Q: How can an antibody grip a surface where positively charged side chains sit beside oily ones?

A: That is the problem on this largely helical face of the CRISPR-associated endonuclease Cas2: covering nonpolar surface without leaving buried charges unpartnered. All structures and outcomes here are computed predictions, not measurements.

Q: The target is: MSFIIIFDIPRNLSLVALRVNRTLKRIGANKIQHSAWRCKDLNALISIANFIKQHGGKASILEEKFVF

The starting antibody Fv is: VH: QITLKESGPTLVKPTQTLTLTCTFSGFSLSTGLTELSWIRQPPGKALEWLALIFSTEIKNNNPSLKSRLTVTKDTSKNQVVLTMTNMDPVDTATYYCARGDMEFEDEYWGQGTLVTVSS VL: DIQMTQSPSSLSTSVGDRVTITCRASQGIDLNLAWYQQKPGKAPKLLIYEASTLASGVASRFSGSGSGTDFTFTISSLQPEDVATYFCQQEDTKRTTFGQGTKLEIK

Computed backbone of the complex, before any changes:
Amino acid sequence: MSFIIIFDIPRNLSLVALRVNRTLKRIGANKIQHSAWRCKDLNALISIANFIKQHGGKASILEEKFVF
Amino acid sequence: QITLKESGPTLVKPTQTLTLTCTFSGFSLSTGLTELSWIRQPPGKALEWLALIFSTEIKNNNPSLKSRLTVTKDTSKNQVVLTMTNMDPVDTATYYCARGDMEFEDEYWGQGTLVTVSS
Amino acid sequence: DIQMTQSPSSLSTSVGDRVTITCRASQGIDLNLAWYQQKPGKAPKLLIYEASTLASGVASRFSGSGSGTDFTFTISSLQPEDVATYFCQQEDTKRTTFGQGTKLEIK
């Protein structure tokens, strides 16, 4: 089962964005598009989402389900 | 205050298994998304990343060494253990553990331990 | 793997001189580059991350610039305590890689 994190990090928080992208790469998440990544580890994505929210961004985690 | 210290044998014979322990304090690997990495440096050569383990169960090993490496953690002892099988003289290096975290700007390294692989 | 190529491999210069070291990545890594200082017998010390951001407590004579594939590390005025080996590290991929290092000495 895979999950998708979607986030919005304001441009003035470039350190937050850089650390989020680096962490997503290091946990082996797959980039779908800008600010949208797929990963099987929900707890890791929750930690990243909390980090984003704590530093002034927005984040949501969706369950991926392939309907066709 | 965050500290890390590597411990284990300093001399290993070829084909033996190396076990190194990183003992840390000042942070936890039981919650959040904290990363602990193993890195080595052969004498006079570049650093080489070996493996990492997260506070979750995510583990990533350097693929050139993947079958030889095992990383485990014991959060009750604040320890991470690296096991490396089939040691060879080319594996002679200083071995470091290092900690990273999204919340911290600084990176923390242990002092390193020299492991010599020789007959 | 992303290969990191440093230049020069060694450098000998005088106190007060400007020092420039370059690092080239084999593919684009955006700003995901760090610079480290390592003195003999010691663990590496992070100086610069995100290509140009000074780590906490690092002297202002150190700076970094660049993006994509070409990166530059500068010491504006060399001090005696800056004798060390300097490395770049790319952090753009799951498998982080390091440059071979530049050994800096004083004439």
């Amino acid at each position: 089962m895979s999950f998708i994190i979607i986030f919005d990090i304001p441009r003035n928080l470039s350190l937050v964005a850089l650390r989020v992208n680096r962490t997503l790469k290091r946990i082996g998440a797959n980039k779908i598009q800008h600010s949208a990544w797929r990963c099987k580890d929900l707890n890791a994505l929750i930690s990243i989402a909390n980090f984003i929210k704590q530093h002034g961004g927005k984040a949501s985690i969706l369950e991926e389900k392939f309907v066709f | 205050q965050i500290t890390l210290k590597e411990s284990g044998p300093t001399l290993v014979k070829p084909t033996q298994t190396l076990t190194l322990t990183c003992t840390f304090s000042g942070f936890s690997l039981s919650t959040g998304l904290t990363e602990l990495s193993w890195i080595r440096q052969p004498p006079g050569k570049a650093l080489e990343w070996l493996a990492l383990i997260f506070s979750t169960e995510i583990k990533n090993n350097n693929p050139s060494l993947k079958s030889r490496l095992t990383v485990t953690k014991d959060t009750s002892k604040n320890q991470v253990v690296l096991t490396m099988t089939n040691m060879d003289p080319v594996d002679t290096a200083t071995y470091y553990c290092a900690r990273g975290d999204m919340e911290f700007e600084d990176e923390y390294w242990g002092q390193g331990t020299l492991v010599t692989v020789s007959s | 793997d992303i290969q990191m190529t440093q230049s020069p491999s060694s450098l000998s210069t005088s106190v007060g001189d400007r020092v420039t070291i370059t690092c080239r990545a084999s593919q684009g890594i955006d700003l995901n580059l760090a610079w480290y200082q390592q003195k003999p017998g010691k663990a590496p010390k992070l100086l610069i991350y995100e290509a140009s951001t000074l780590a906490s407590g690092v002297a202002s004579r150190f700076s970094g610039s660049g993006s994509g594939t070409d990166f530059t590390f500068t010491i504006s005025s060399l001090q005696p305590e800056d004798v060390a080996t300097y490395f770049c590290q790319q952090e753009d991929t799951k498998r982080t890689t390091f440059g071979q290092g530049t050994k800096l000495e004083i004439k």

How are residues named?

A: Numbering is sequential along each chain. Antibody residues are marked heavy or light; all others are the target's. The parent sequence is the best design so far.

Q: Round one makes heavy M102L, heavy E103D and light D92Y. The methionine touches T23, I48 and F51 and hydrogen-bonds to R19 through backbone, the glutamate touches F51, and the aspartate pairs with K25. These substitutions would impair recognition. True?

A: True, predicted recognition is impaired. Leucine reaches only R19 and T23, aspartate grazes R19, and tyrosine grazes K25, which gains a hydrogen bond from light N32. Lost nonpolar contact and the lost salt bridge may both contribute.

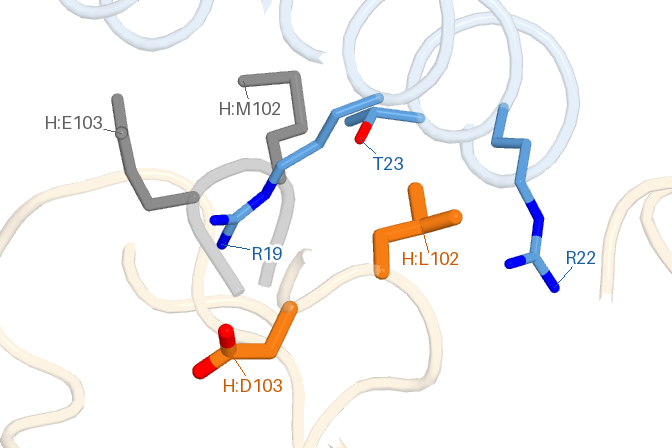
Heavy M102L and E103D near R19, R22 and T23, with the old binder overlaid on the new pose, old side chains gray, new ones orange and target residues blue. Only one of the repeated predictions is pictured each time, with dashes for its possible hydrogen bonds; the description keeps to bonds found in a majority of the models.

Q: Heavy E35 forms a salt bridge with R26, heavy E103 touches F51, and heavy E105 brushes R19. Do heavy E35Y, E103D and E105D leave binding intact?

A: Yes, predicted binding is essentially untouched, and the parent stays. Tyrosine only skims R26, heavy D103 skims R19, and heavy D105 has no lasting contact. That salt bridge seems dispensable here.

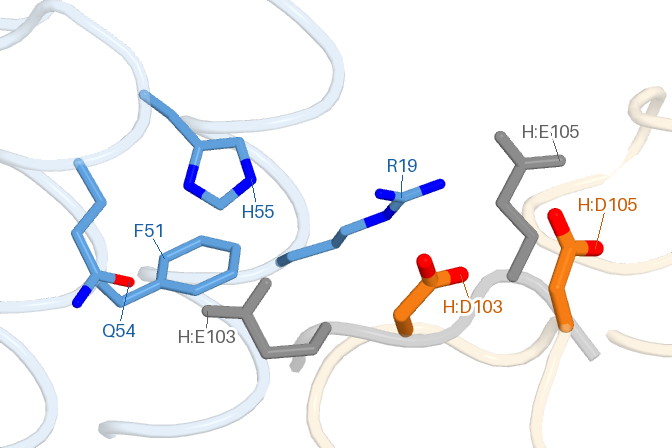
Heavy E103D and E105D with target R19, F51, Q54 and H55.

Q: Heavy F54 rests against R26 and I27, and heavy E103 against F51. What's the likely effect of heavy F54V with heavy E103V?

A: Likely a loss in binding. The complex is too uncertain to assign contacts, though valine may be too short to replace the aromatic ring.

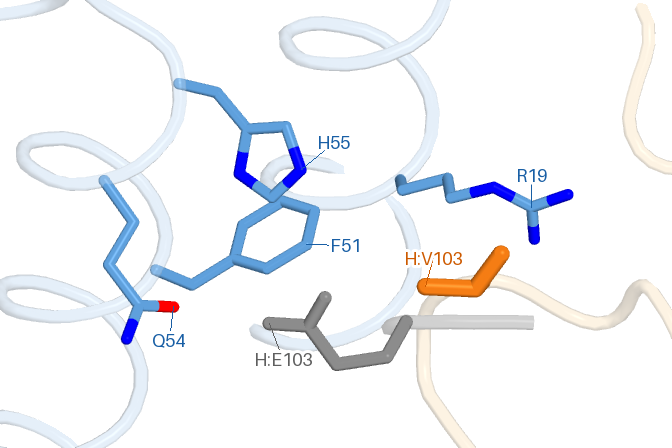
Heavy E103V with target R19, F51, Q54 and H55.

Q: Heavy E103D alone shortens that side chain beside F51. Is this variant a stronger binder than the parent sequence?

A: No, it is predicted to be equivalent and is not kept. Aspartate still meets F51, suggesting that round one's loss involves the other substitutions.

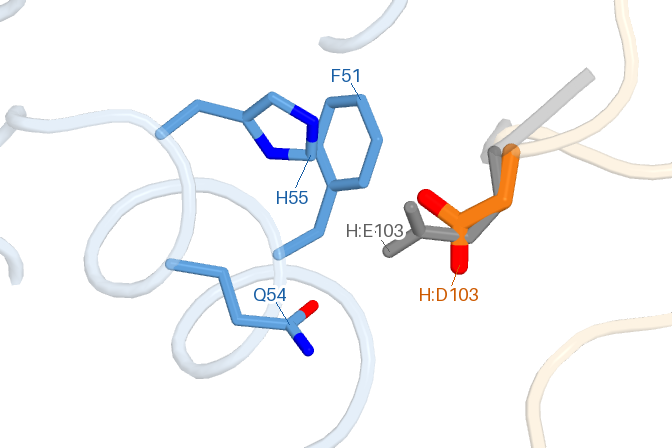
Heavy E103D with target F51, Q54 and H55.

Q: Heavy L33 touches S47 and I48, heavy F54 covers R26 and I27, and light D92 pairs with K25. Heavy L33D, heavy F54W and light D92L would impair recognition. True?

A: True, modelled recognition suffers, and no reliable arrangement emerges. Charge beside I48, a bulkier ring and removal of the acid facing K25 are all possible causes.

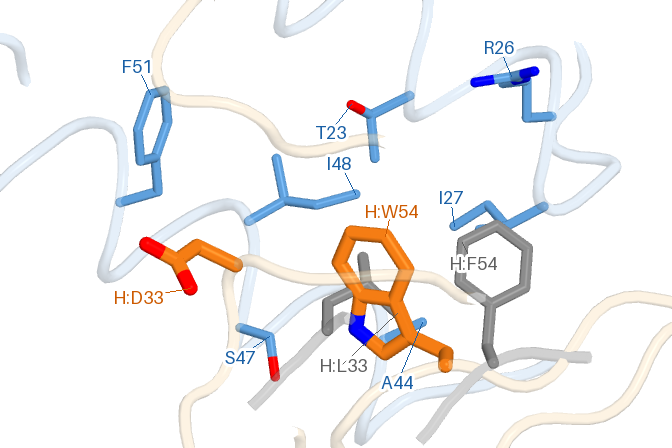
Heavy F54W and L33D with target R26, I27, S47 and I48.

Q: Do heavy F54R and M102G leave binding intact? They replace the ring on R26 and I27 and the methionine on T23, I48 and F51.

A: No, they severely impair predicted binding, leaving the antibody's placement uncertain. Arginine may repel R26, while glycine offers no side chain to bury, but their effects cannot be separated.

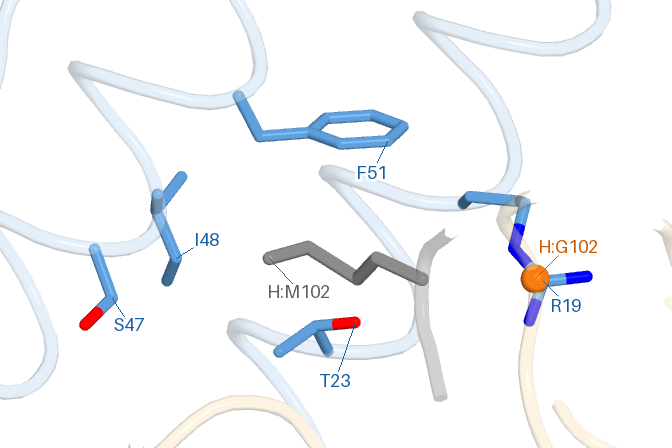
Heavy M102G, overlaid on the earlier design's pose, with target R19, T23, I48 and F51.

Q: Heavy L52 grazes R26, while heavy T56 hydrogen-bonds to D41 and touches N43 and A44. What's the likely effect of heavy L52Y plus heavy T56S?

A: Likely no real change, so the parent stays. Tyrosine lies against R26 and hydrogen-bonds to its backbone, while serine only brushes threonine's partners. A gain may offset a loss.

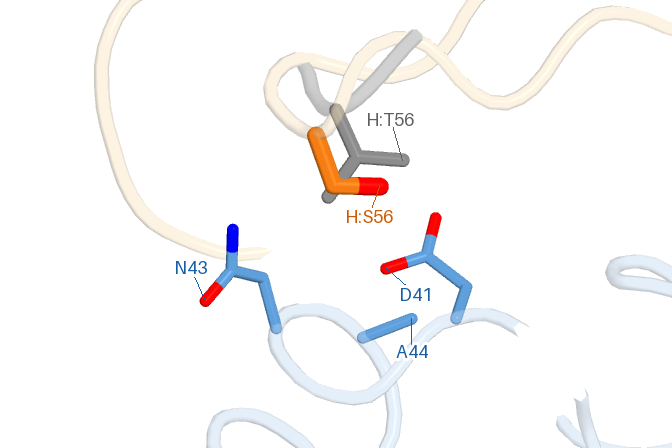
Heavy T56S with target D41, N43 and A44.

Q: Light Y49, in the framework, scarcely reaches L15. Is the light Y49F variant a stronger binder than the parent sequence?

A: No, equivalent in the prediction, and it is set aside. Phenylalanine just brushes R19, so the hydroxyl appears to contribute little.

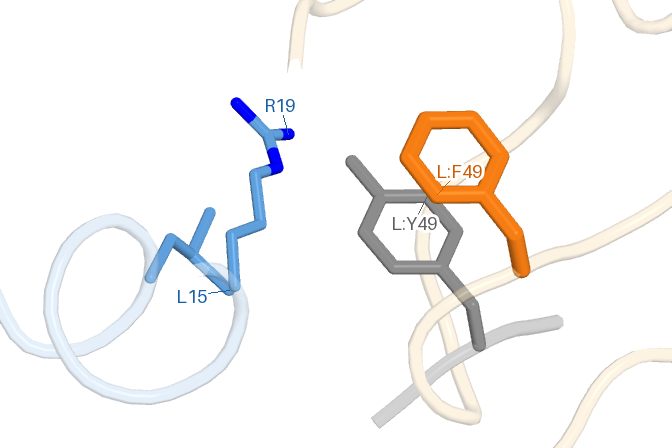
Light Y49F with target L15 and R19.

Q: Heavy D101 grazes R19, and light E91 leans on R22, forming a salt bridge. Heavy D101T with light E91D would impair recognition. True?

A: Not true; predicted recognition improves, and this becomes the parent sequence. Heavy T101 has no stable contact, light D91 keeps both interactions with R22, and light T96 gains a hydrogen bond to R26. The shorter acid may draw CDR-L3 closer, though either substitution could be responsible.

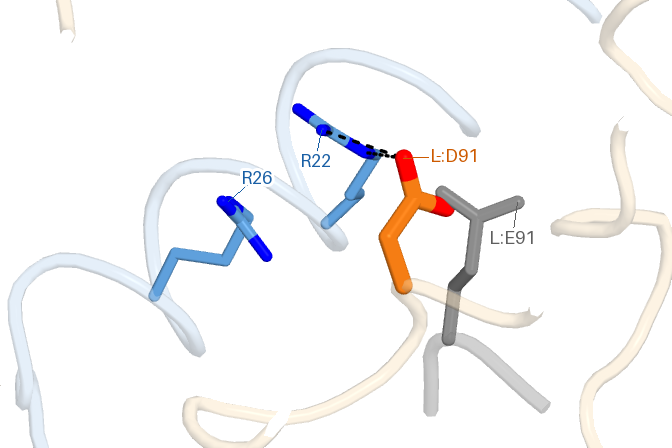
Light E91D with target R22 and R26.

Q: Heavy F104, in CDR-H3, now lies against R19 and R22. Does heavy F104P leave binding intact?

A: Yes, and it improves predicted binding, so it is carried forward. Proline touches only R19, and heavy M102 stops resting on that arginine. The contacts don't explain the gain; perhaps proline stiffens the loop in a useful shape.

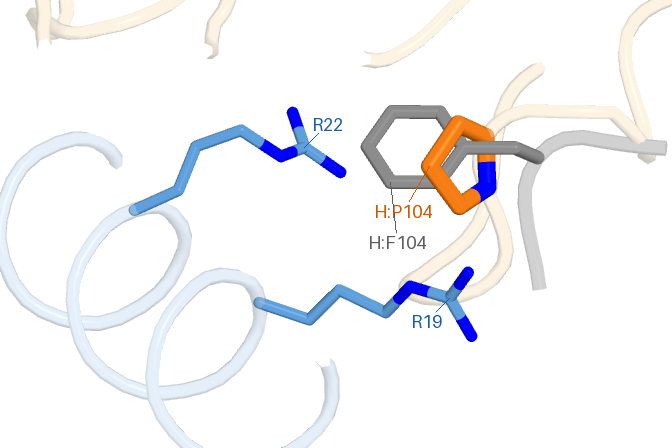
Heavy F104P with target R19 and R22.

Q: What's the likely effect of heavy T34I, heavy E57G and light R95T? None of the old residues holds a steady contact with the target.

A: Likely a gain in binding, and all three join the parent sequence. Light T95 and light D91 gain backbone hydrogen bonds with R26, although light D91 loses its packing against R22, and heavy L33 leaves S47. Neither new heavy residue engages the target. Loop reshaping or less positive charge near this basic surface could explain it.

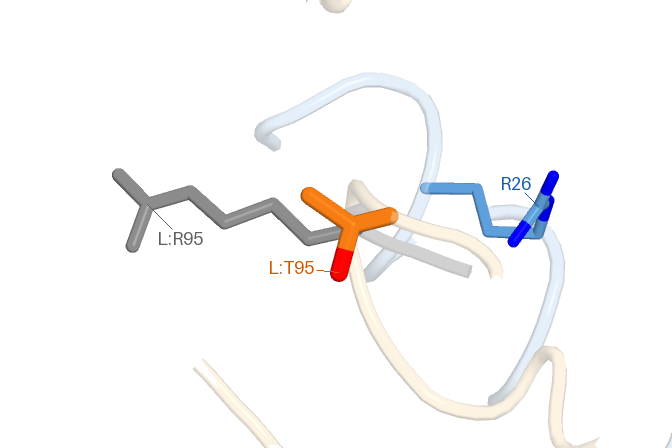
Light R95T with target R26.

Q: Heavy N60 hydrogen-bonds to the backbone of R26, and light T96 also bonds to that arginine. Is the variant with heavy N60L and light T96I a stronger binder than the parent sequence?

A: No, it is predicted to be weaker. Leucine rests on R26 and isoleucine hardly reaches it. Light D91 also loses its bond there, and heavy L33 leaves I48. New contacts, including light N32 bonding to R22, apparently cannot replace the polar network around R26.

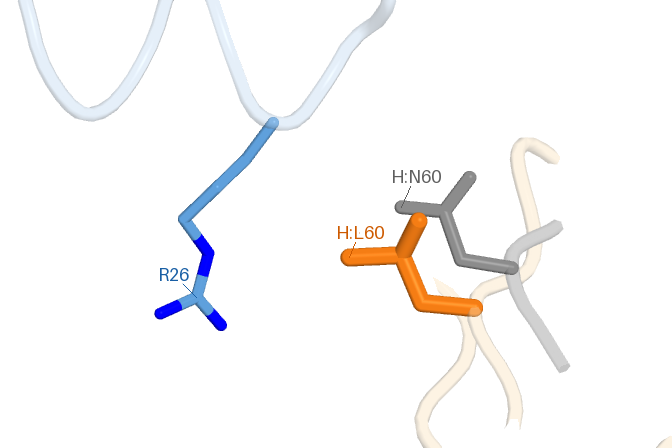
Heavy N60L with target R26.

Q: Heavy T56 bonds to D41 beside N43 and A44, light E50 touches L18 and pairs with R19, and light T93 has a backbone bond with R26. Heavy T56H, light E50M and light T93Q would impair recognition. True?

A: True, recognition is expected to suffer. Histidine touches only A44, methionine meets L15 and L18, and glutamine keeps the backbone bond. R19 loses its salt bridges to light E50 and heavy E103. Those losses and the missing D41 bond probably outweigh new backbone bonds to R19 and a bridge from heavy E35 to R22.

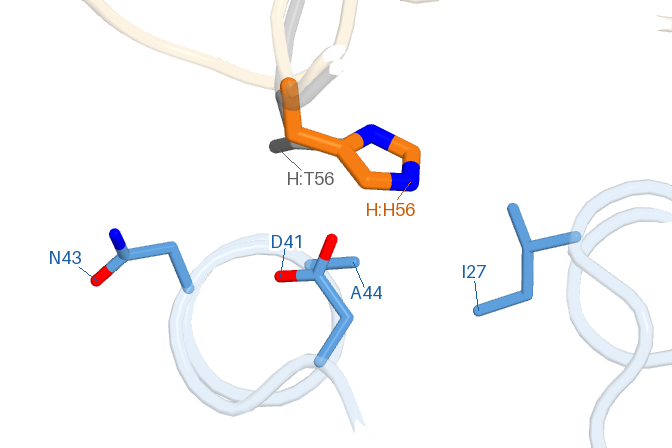
Heavy T56H with target I27, D41, N43 and A44.

Q: Light N32, in CDR-L1, sits against L18 and R22. Does light N32D leave binding intact?

A: Yes, computed binding is essentially untouched, and the parent stays. Aspartate keeps both contacts, while heavy M102 loses a backbone bond with R22. The added charge forms no salt bridge, which may be why it brings no benefit.

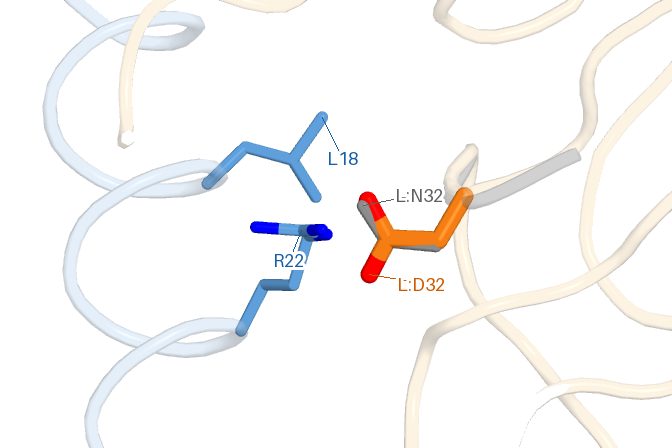
Light N32D with target L18 and R22.

Q: Light D92 pairs with K25. What's the likely effect of light D92E?

A: Likely no real change, so aspartate stays. Glutamate preserves the salt bridge and adds packing against K25, suggesting that either length suits this flexible lysine.

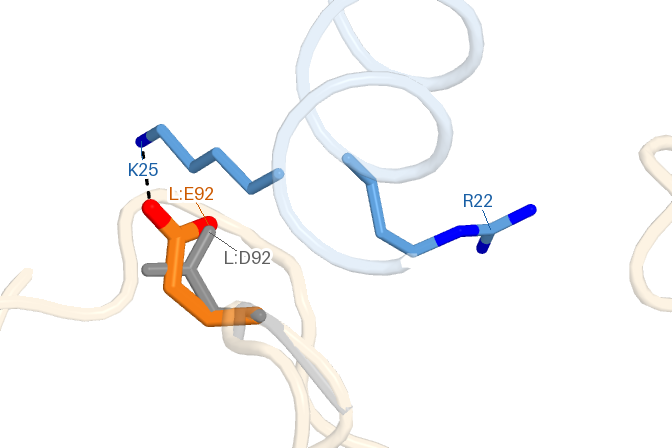
Light D92E with target R22 and K25.

Q: Heavy M102 nestles among V20, T23, I48 and F51, with a backbone bond to R22, and light L31 touches L18. Is the variant with heavy M102V and light L31K a stronger binder than the parent sequence?

A: No, it is predicted to be far weaker. Valine keeps the backbone bond but touches only R22, lysine finds no steady partner, and heavy E103 loses a hydrogen bond to H55. Uncovering both nonpolar patches is the probable cause.

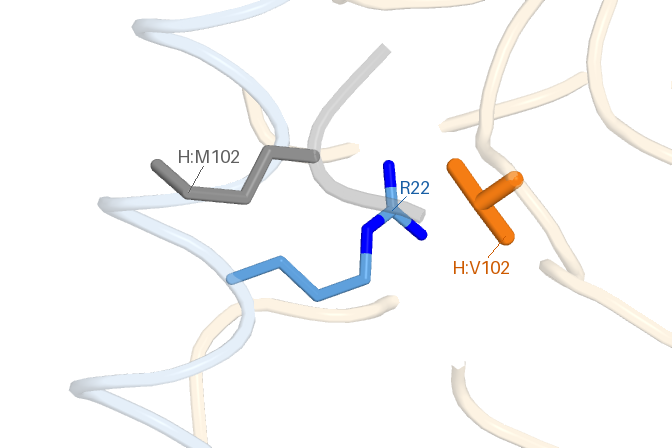
Heavy M102V near target R22, with the old binder overlaid on the new pose.

Q: Which design comes out best overall?

A: Round eleven's, with predicted binding far better than the start's. It carries heavy T34I, E57G, D101T and F104P, plus light E91D and R95T.

Its sequence is: VH: QITLKESGPTLVKPTQTLTLTCTFSGFSLSTGLIELSWIRQPPGKALEWLALIFSTGIKNNNPSLKSRLTVTKDTSKNQVVLTMTNMDPVDTATYYCARGTMEPEDEYWGQGTLVTVSS VL: DIQMTQSPSSLSTSVGDRVTITCRASQGIDLNLAWYQQKPGKAPKLLIYEASTLASGVASRFSGSGSGTDFTFTISSLQPEDVATYFCQQDDTKTTTFGQGTKLEIK

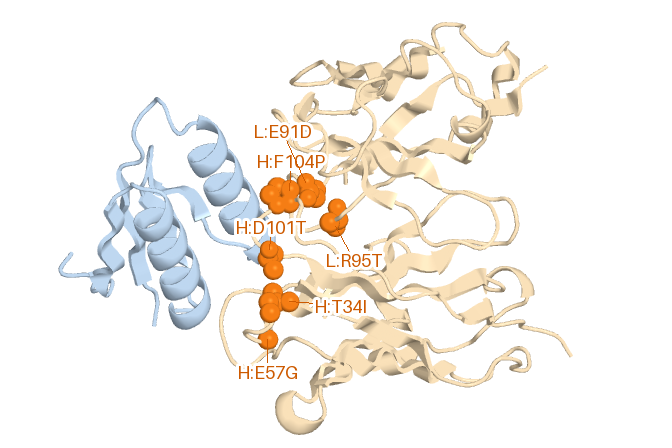
The final complex, with the target pale blue, the binder pale orange and side chains that differ from the start as orange spheres.

Q: What does this target want from a binder?

A: The predictions favor a long, flexible nonpolar side chain at heavy 102 reaching I48 and F51, phenylalanine at heavy 54 over R26 and I27, and leucines at heavy 33 and light 31. Around these, they favor acids at light 50, 91 and 92, facing R19, R22 and K25 respectively. Small polar residues suit heavy 56, beside D41, and heavy 60, light 95 and light 96, around R26.

Proline at heavy 104 is the only gain traced to a single substitution; most other preferences are inferred from grouped changes. With that caution, the predictions argue against shrinking or charging the nonpolar anchors, removing the acids that face R19 and K25, or trading the hydrogen bonds around R26 for oily contacts.